# Fitting an antibody to an acidic surface on a DUF7344 protein

An acidic surface poses a chemical problem: its carboxylates are comfortable in water, and a binder that covers them must offer something in return. On this DUF7344 domain-containing protein from Natronolimnobius, they lay among hydrophobic side chains and exposed backbone, each needing a different kind of partner.

Target sequence: METDDIFTLLSNADRRCVLETLYERGPMTVDELATELASTPSGASADVDQHVAVSRAKISLIHQHLPQLADYSVIDYAGPDGSVSLEKIDELEDYLDAGVAQSPLAAMQ

Starting antibody Fv: VH: EVQLVESGGGLVQPGGSLRLSCAASGFTISNQLMHWVRQSPGKGLEWVARIHVYYKSTRYADSVKGRFTISADTSKNTAYLQMNSLRAEDTAIYYCSRPLSATSRSLLYWGQGTLVTVSS VL: DIQMTQSPILLSASVGDRVTITCRASQDIDNNLAWYQQRTNGSPRLLIYSASNLASGVPSRFSGSRSGTDFTLTISSLQPEDEADYYCQQDQSWPLTFGAGTKVEIK

Predicted complex (target, then binder):
């Protein structure tokens, strides 16, 4: 995986959140990821009902984020009813184990 | 209450081996990063190794690469440091530590340490 | 490797004094710096992470700040229990590296 691919993947806050969550917590279901995504400050409005926020996050995961991450082979994703886990840990780890403030990508922005 | 308890230190001759243990309680290590850090009068605090327990990915300081192996046994909730080909400069108090989170490199929990002495 | 230079090596102060310890990184590390306290016969204790964030359970008399590659730990009013060694640590890049430490003594 090339450096440009890493920048492309990590340029979206929701994709960063997915990858960091999988790194921190290990494999997760799509429902569990949707709950985590809905509860982060970067993705949620304070006025939105929690069920609506989780449903919106799940739609984004299934239709946008998980297919994009799978296309780069950085996750193992078998579909909406399956588990999601990280692949290519050796290539991503320097970006994931330092957090947002410590990420080389954050330093370039 | 989170606790880390190191054991397995002792006196060993140069070229010898020891295995250190880090028994964790108050949390499950299965999705955690675990670190070893050592402290000596000559070099102060020195990071040694870390493992991501779930992914089994490891990193080592250059001074120990090829001689030390970090591992974990989730059924015992314990991390290990296998130390081979020990040298006098490996003499130190060895701490295990857990960071704030898997995405942090700031070390929140520390054990009491175990002394390793490498001497003829 | 990133080298961390601490000063002073030894600091002697009275209870109630404002104490300042400095740490300089050999290259830019952004805010990726932690401070630790180690009392005699104790293990390191995290005080500050990300240069200025106070760790849970740490008294508010401790604070951290950054100017470029220079980092400062401040104890606003020194207490007897603050007699300890203090270490900075960068967490920007591998290997993680520590300063040589500052011993704080009560006069």
């Amino acid at each position: 995986m090339e450096t440009d691919d890493i920048f492309t993947l990590l340029s979206n806050a929701d994709r960063r959140c997915v990858l960091e969550t999988l790194y921190e917590r290990g494999p997760m279901t799509v429902d569990e990821l949707a709950t985590e995504l809905a509860s982060t400050p970067s993705g949620a409005s304070a006025d939105v009902d929690q069920h609506v926020a989780v449903s919106r996050a799940k739609i984004s995961l299934i239709h946008q984020h998980l297919p994009q991450l799978a296309d780069y082979s950085v996750i193992d994703y078998a579909g909406p009813d399956g588990s999601v886990s990280l692949e290519k840990i050796d290539e991503l780890e320097d970006y994931l184990d330092a957090g947002v403030a410590q990420s080389p990508l954050a330093a370039m922005q | 209450e989170v606790q880390l308890v190191e054991s397995g230190g002792g006196l060993v001759q140069p070229g010898g081996s020891l295995r250190l243990s880090c028994a964790a309680s108050g949390f499950t290590i299965s999705n955690q990063l675990m670190h070893w850090v050592r402290q000596s009068p000559g070099k102060g605090l020195e990071w040694v190794a870390r493992i991501h327990v779930y992914y089994k990915s490891t990193r080592y300081a250059d001074s120990v690469k090829g001689r030390f192996t970090i591992s974990a046994d989730t059924s015992k909730n314990t991390a290990y440091l296998q130390m081979n080909s020990l040298r006098a400069e490996d003499t130190a108090i060895y701490y295990c530590s857990r960071p704030l989170s898997a995405t942090s490199r700031s070390l929140l929990y520390w054990g009491q340490g175990t002394l390793v002495t490498v001497s003829s | 490797d990133i080298q961390m230079t601490q000063s002073p090596i030894l600091l002697s102060a009275s209870v109630g004094d404002r104490v300042t310890i400095t740490c300089r990184a050999s290259q830019d590390i952004d805010n990726n710096l932690a401070w630790y306290q180690q009392r005699t016969n104790g293990s390191p204790r995290l005080l500050i992470y990300s240069a200025s964030n106070l760790a849970s359970g740490v008294p508010s008399r401790f604070s951290g700040s950054r100017s470029g590659t220079d980092f400062t730990l401040t104890i606003s009013s020194l207490q007897p229990e603050d007699e300890a060694d203090y270490y900075c640590q960068q967490d920007q890049s591998w290997p993680l590296t520590f300063g040589a430490g500052t011993k704080v003594e009560i006069k």

All structures and outcomes described here were computed, and none was measured experimentally. H: and L: mark the antibody's heavy and light chains, numbered sequentially along each, and target residues have no prefix. At each step, a script mutated the template, meaning the best design so far.

## The light-chain rim and CDR-H3

Step 1, L:D30→N, was expected to help. The aspartate in CDR-L1 had only grazed A101, and the asparagine made no lasting contact, but the backbones of H:A102 and H:T103 gained hydrogen bonds to E24. Removing a negative charge near an acidic target may have eased the approach. This design became the template.

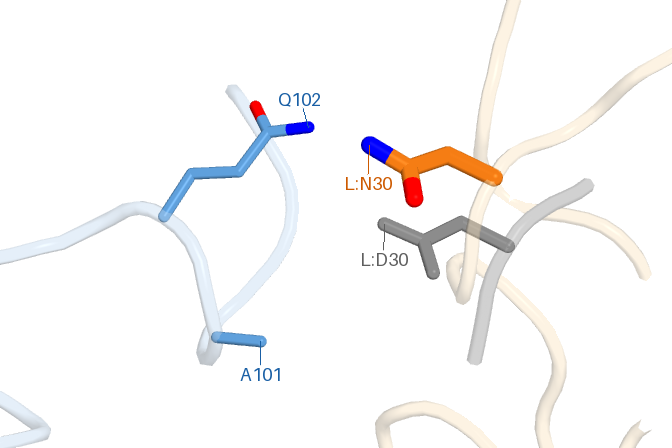
L:D30→N near A101 and Q102, with the old side chain gray, the new one orange and target residues blue. Each close-up shows one of several predicted models, with close polar atoms joined by dashes; the text goes by what most predictions agree on, which may be fewer bonds.

Step 2 combined H:A102→P + L:Q92→N and was inferior by the score. Proline still lay against Y23 and E24, but the backbone hydrogen bonds from H:102 and H:103 to E24 disappeared, while L:N92 merely brushed Q102. Proline has no amide hydrogen to donate, which plausibly explains the loss.

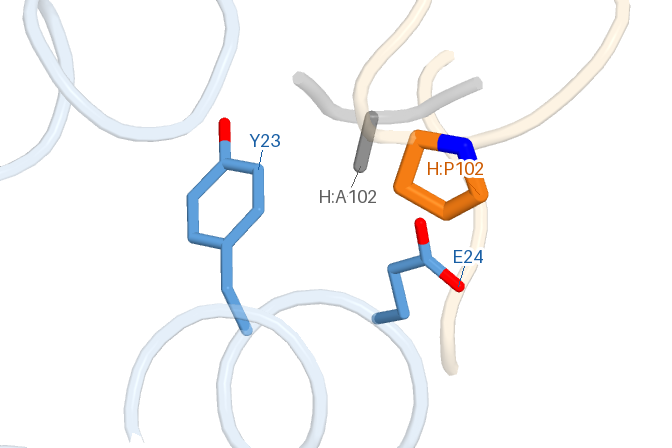
H:A102→P beside Y23 and E24.

In step 3, H:A102→N + H:T103→R came out superior by the score. The asparagine gave up packing on Y23 but kept its backbone bond to E24 and added a side-chain bond to that residue's backbone. The arginine traded threonine's contacts with L96 and S103 for a salt bridge to E20, and H:Y55 gained a bond to the backbone of L86. Both mutations were carried forward, and their contributions could not be separated.

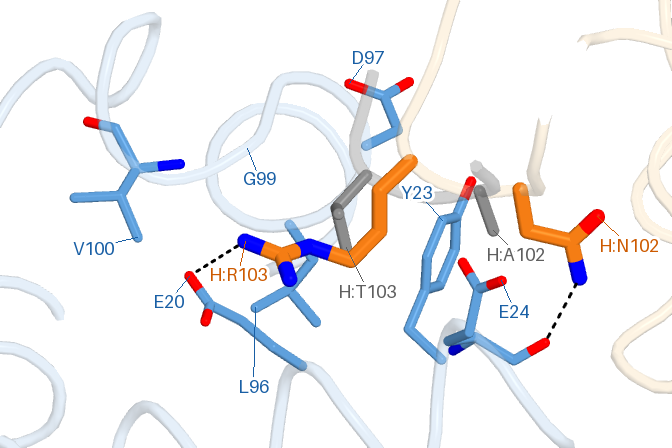
H:A102→N + H:T103→R among E20, Y23, E24 and L96.

## The hydrophobic patch and its charged border

H:Y55→L + H:N102→V, in step 4, was expected to hurt. The CDR-H2 tyrosine had packed against L22, G26, L86 and I89 while hydrogen bonding to the backbones of L22 and L86. Leucine touched only Y23 and L86, and valine lost the asparagine's bonds to E24. Nonpolar packing apparently could not replace these polar links, even with new contacts to D97 elsewhere.

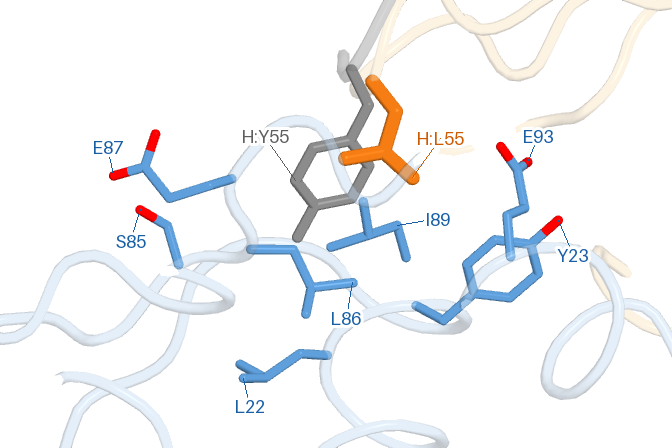
H:Y55→L near L22, Y23, L86 and I89.

Step 5 tried H:R59→N + H:R105→M, which was also inferior by the score. H:R59 had formed a salt bridge with D94, and the shorter asparagine held no contact. Methionine still rested on D97 but could not pair with its charge. Losing two salt bridges was the likely cost.

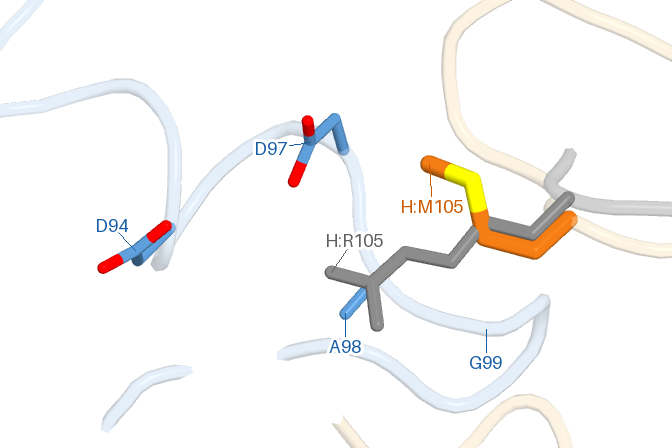
H:R105→M beside D94, D97 and A98.

Step 6, H:Y55→R + L:N30→R, was expected to hurt greatly, and the model could no longer place the antibody reliably. L:N30 had held no contact, so suspicion fell on replacing the tyrosine with a charge among hydrophobic residues, though neither mutation was tested alone.

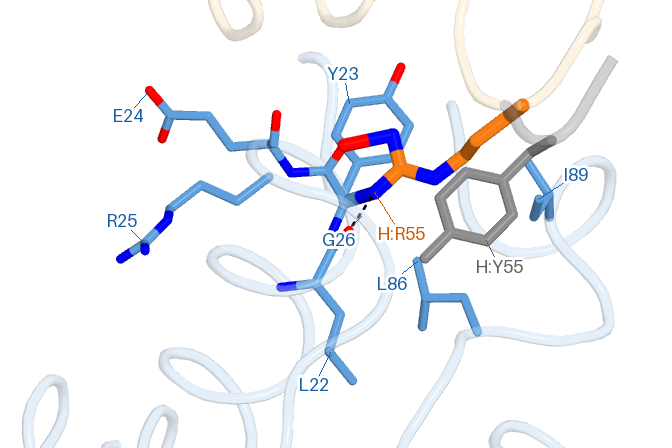
H:Y55→R near L22, G26, L86 and I89.

## Around E24 and the neighboring loop

With H:N102→I + H:R103→T, step 7 was far inferior by the score. No dependable complex emerged, so new contacts could not be read. The mutations removed both the amide that bonded to the E24 backbone and the charge that paired with E20.

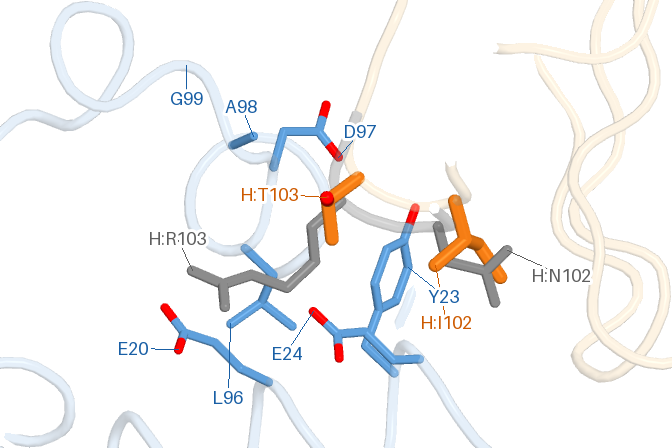
H:N102→I + H:R103→T near E20, Y23 and E24.

Step 8 paired H:N102→T + L:N32→K and was expected to hurt badly, again leaving the placement uncertain. Threonine is polar, but short and branched, and may not have reproduced the asparagine's bonding. L:N32 had no stable contact in this template, so the lysine's role was unclear.

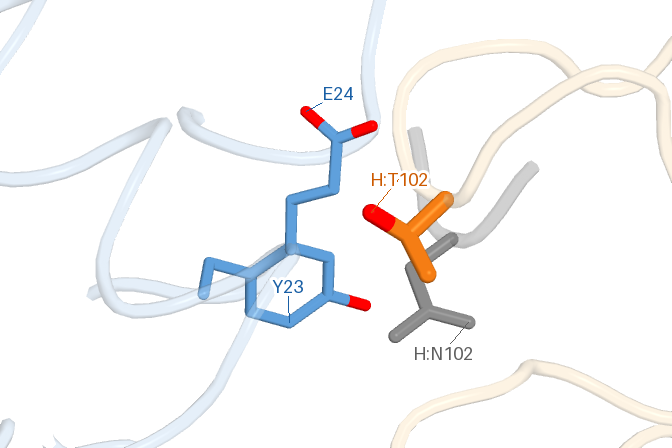
H:N102→T beside Y23 and E24.

For step 9, H:Y54→H + H:N102→A gave a design inferior by the score. Histidine lay on P27 as tyrosine had, whereas alanine touched E24 without either of the asparagine's hydrogen bonds. H:Y55 also lost its packing on L22. This suggested that the asparagine mattered, although the smaller ring at H:54 may have contributed.

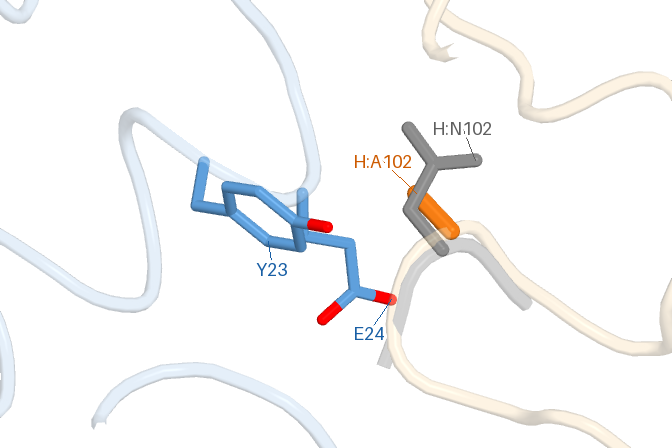
H:N102→A beside Y23 and E24.

H:N31→R + H:S57→R followed in step 10 and was expected to hurt severely. H:N31 had bonded to the backbone of R25, and H:S57 had touched I89 and bonded to E93. The variant had no trustworthy pose. One arginine may have been repelled by R25, and the other may have been too large for the serine's place.

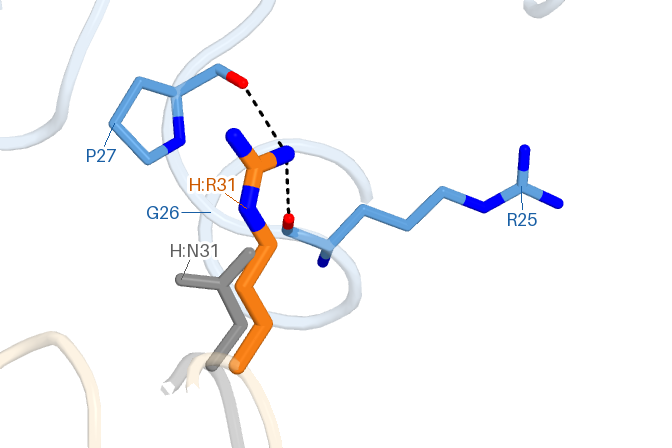
H:N31→R near R25, G26 and P27.

Step 11, H:Y54→N + H:R103→K, was much inferior by the score. Asparagine still touched P27, but lysine only packed on E24, losing the E20 salt bridge and the backbone bond to E24. H:Y55 also lost its bond to L86. Positive charge alone seemed insufficient at H:103, though the missing ring at H:54 could share the blame.

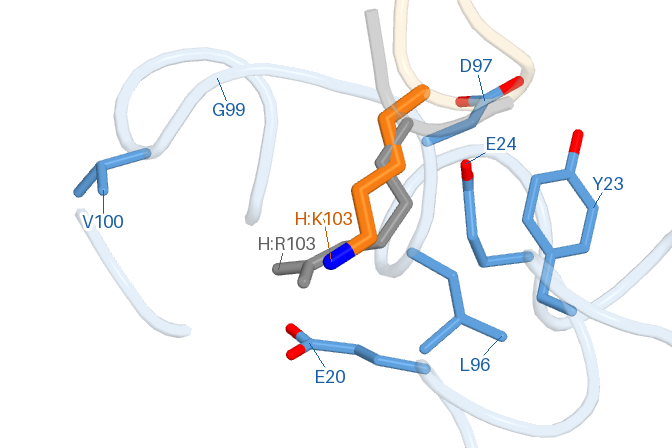
H:R103→K near E20, Y23 and E24.

## The acidic helix

In step 12, H:R50→I + H:S57→T was expected to hurt greatly and yielded no convincing arrangement of the complex. Both original residues had engaged E93, one by a salt bridge and the other by a hydrogen bond. Isoleucine cannot pair with a carboxylate, and threonine's extra methyl group may have crowded I89.

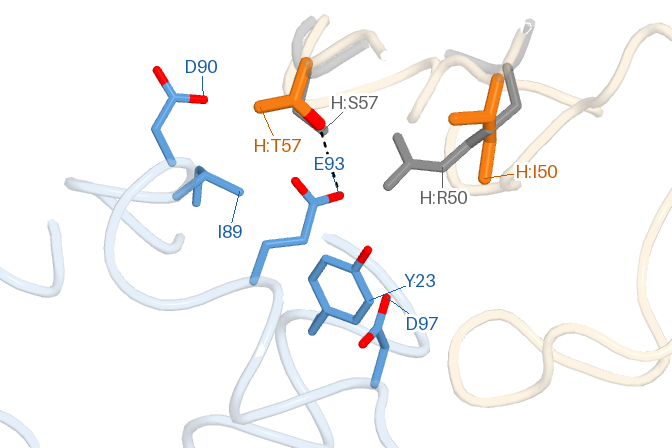
H:R50→I + H:S57→T near I89 and E93.

Step 13 introduced H:Y55→W + H:S57→M and fell far below the template by the score, with no reliable placement. Both replacements were larger and lacked the original hydroxyl groups, which had bonded to E93 and the backbones of L22 and L86. Crowding and lost hydrogen bonds were both possible causes.

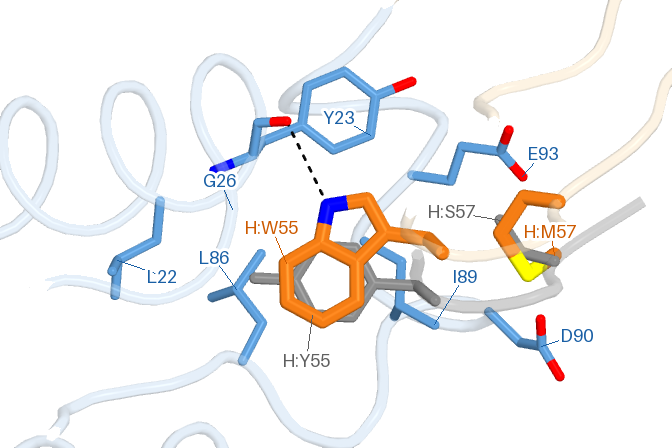
H:Y55→W + H:S57→M near L22, L86, I89 and E93.

The single mutation of step 14, L:W94→S, was expected to hurt. This CDR-L3 tryptophan had only skimmed D94 and D97, serine made no lasting contact, and H:R59 gained a salt bridge to E93. The contacts did not explain the decline well, though the large ring may have supported neighboring loops.

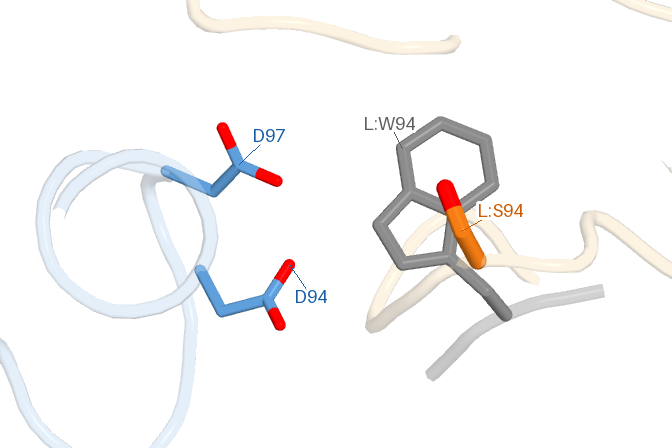
L:W94→S beside D94 and D97.

## CDR-H3 and the adjoining CDR-L3

Step 15, H:N102→R + H:R103→T, was far inferior by the score. It shifted the arginine one position along the loop, preserving net charge but removing the side chains that bonded to E20 and the E24 backbone. The pose became uncertain, suggesting that the position of the charge mattered.

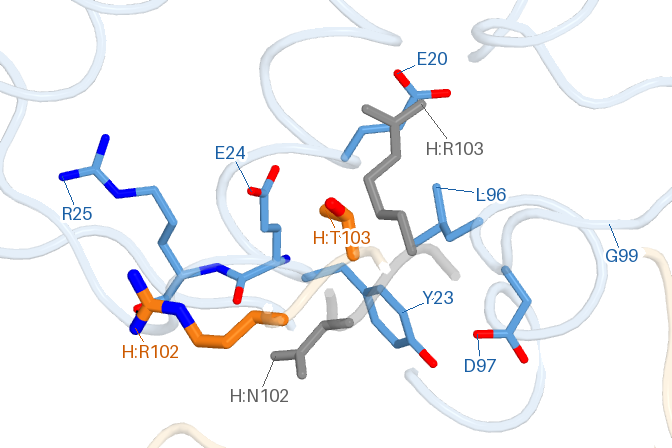
H:N102→R + H:R103→T near E20, E24 and R25.

Step 16 brought H:S101→R + L:Q92→N, which was expected to help. H:R101 only grazed E24, as the serine had, and L:N92 made a faint new contact with Q102. Elsewhere, H:L33 regained packing on Y23, and H:R103 settled against Y23 and A98. Added positive charge or a reshaped loop may have been responsible, but neither mutation was isolated. Both entered the template.

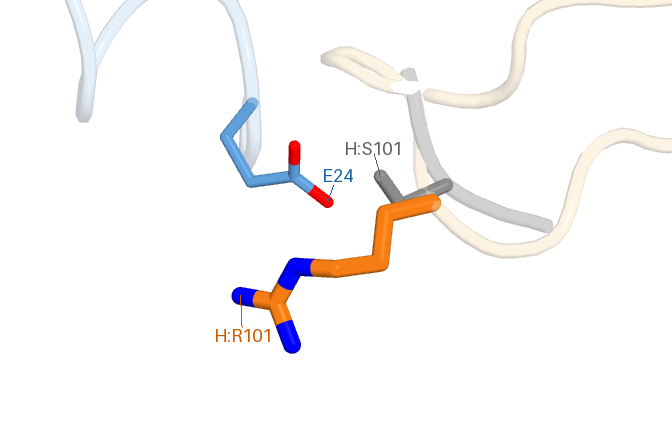
H:S101→R beside E24.

Repeated on this template in step 17, H:N102→R + H:R103→T was expected to hurt badly. H:R103 had by then linked E20, Y23 and E24 to the backbones of L96, A98 and G99. The variant gave no credible pose, so the additional arginine at H:101 evidently did not compensate.

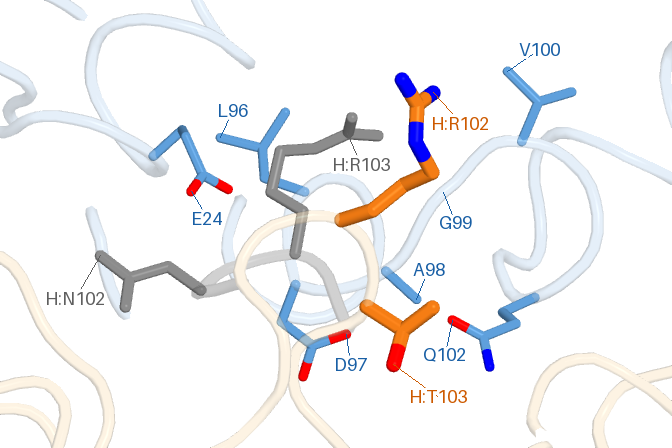
H:N102→R + H:R103→T, laid onto the earlier design's pose, near E24, L96, A98 and G99.

Step 18 tested H:N102→I + L:D91→Y and was far inferior by the score, with the complex again unresolved. Isoleucine lacked the amide that had bonded to the E24 backbone, and a bulky ring replaced the aspartate that had bonded to Q102. Either could have disrupted the fit.

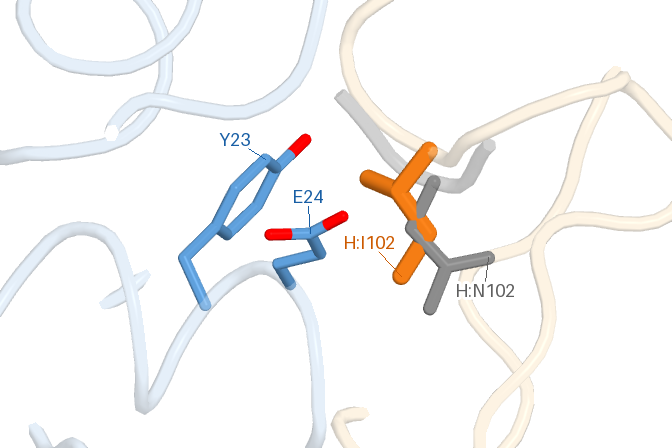
H:N102→I beside Y23 and E24.

## What the surface asked of a binder

The best design came from step 16 and carried L:D30→N + L:Q92→N + H:S101→R + H:A102→N + H:T103→R. It was far superior to the start by the score, and its interface was predicted with confidence.

Its sequence: VH: EVQLVESGGGLVQPGGSLRLSCAASGFTISNQLMHWVRQSPGKGLEWVARIHVYYKSTRYADSVKGRFTISADTSKNTAYLQMNSLRAEDTAIYYCSRPLRNRSRSLLYWGQGTLVTVSS VL: DIQMTQSPILLSASVGDRVTITCRASQDINNNLAWYQQRTNGSPRLLIYSASNLASGVPSRFSGSRSGTDFTLTISSLQPEDEADYYCQQDNSWPLTFGAGTKVEIK

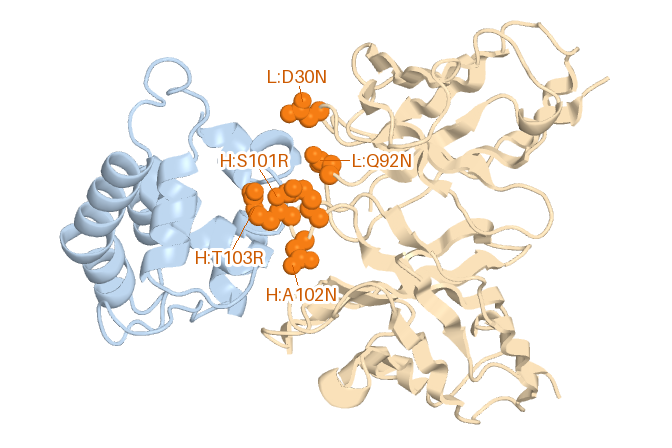
The whole final complex, with the target pale blue, the binder pale orange and side chains that differ from the start as orange spheres.

The predictions favored arginines placed to meet particular carboxylates: H:R103 at E20, H:R50 at E93, H:R59 at D94 and D97, and H:R105 at D97. They also favored side chains able to pack and hydrogen bond to exposed backbone at once, especially H:Y55 at L22 and L86, H:N102 at E24 and H:N31 at R25. Around these, the preferred design kept a small hydroxyl at H:57, rings at H:54 and L:94, and L:D91 bonded to Q102. A neutral amide suited L:30 better than an acid.

Because most mutations came in pairs, these preferences remained inferences. The predictions argued against replacing H:Y55 or H:N102, enlarging H:S57, removing the salt-bridging arginines, and adding positive charge at the expense of an existing hydrogen bond.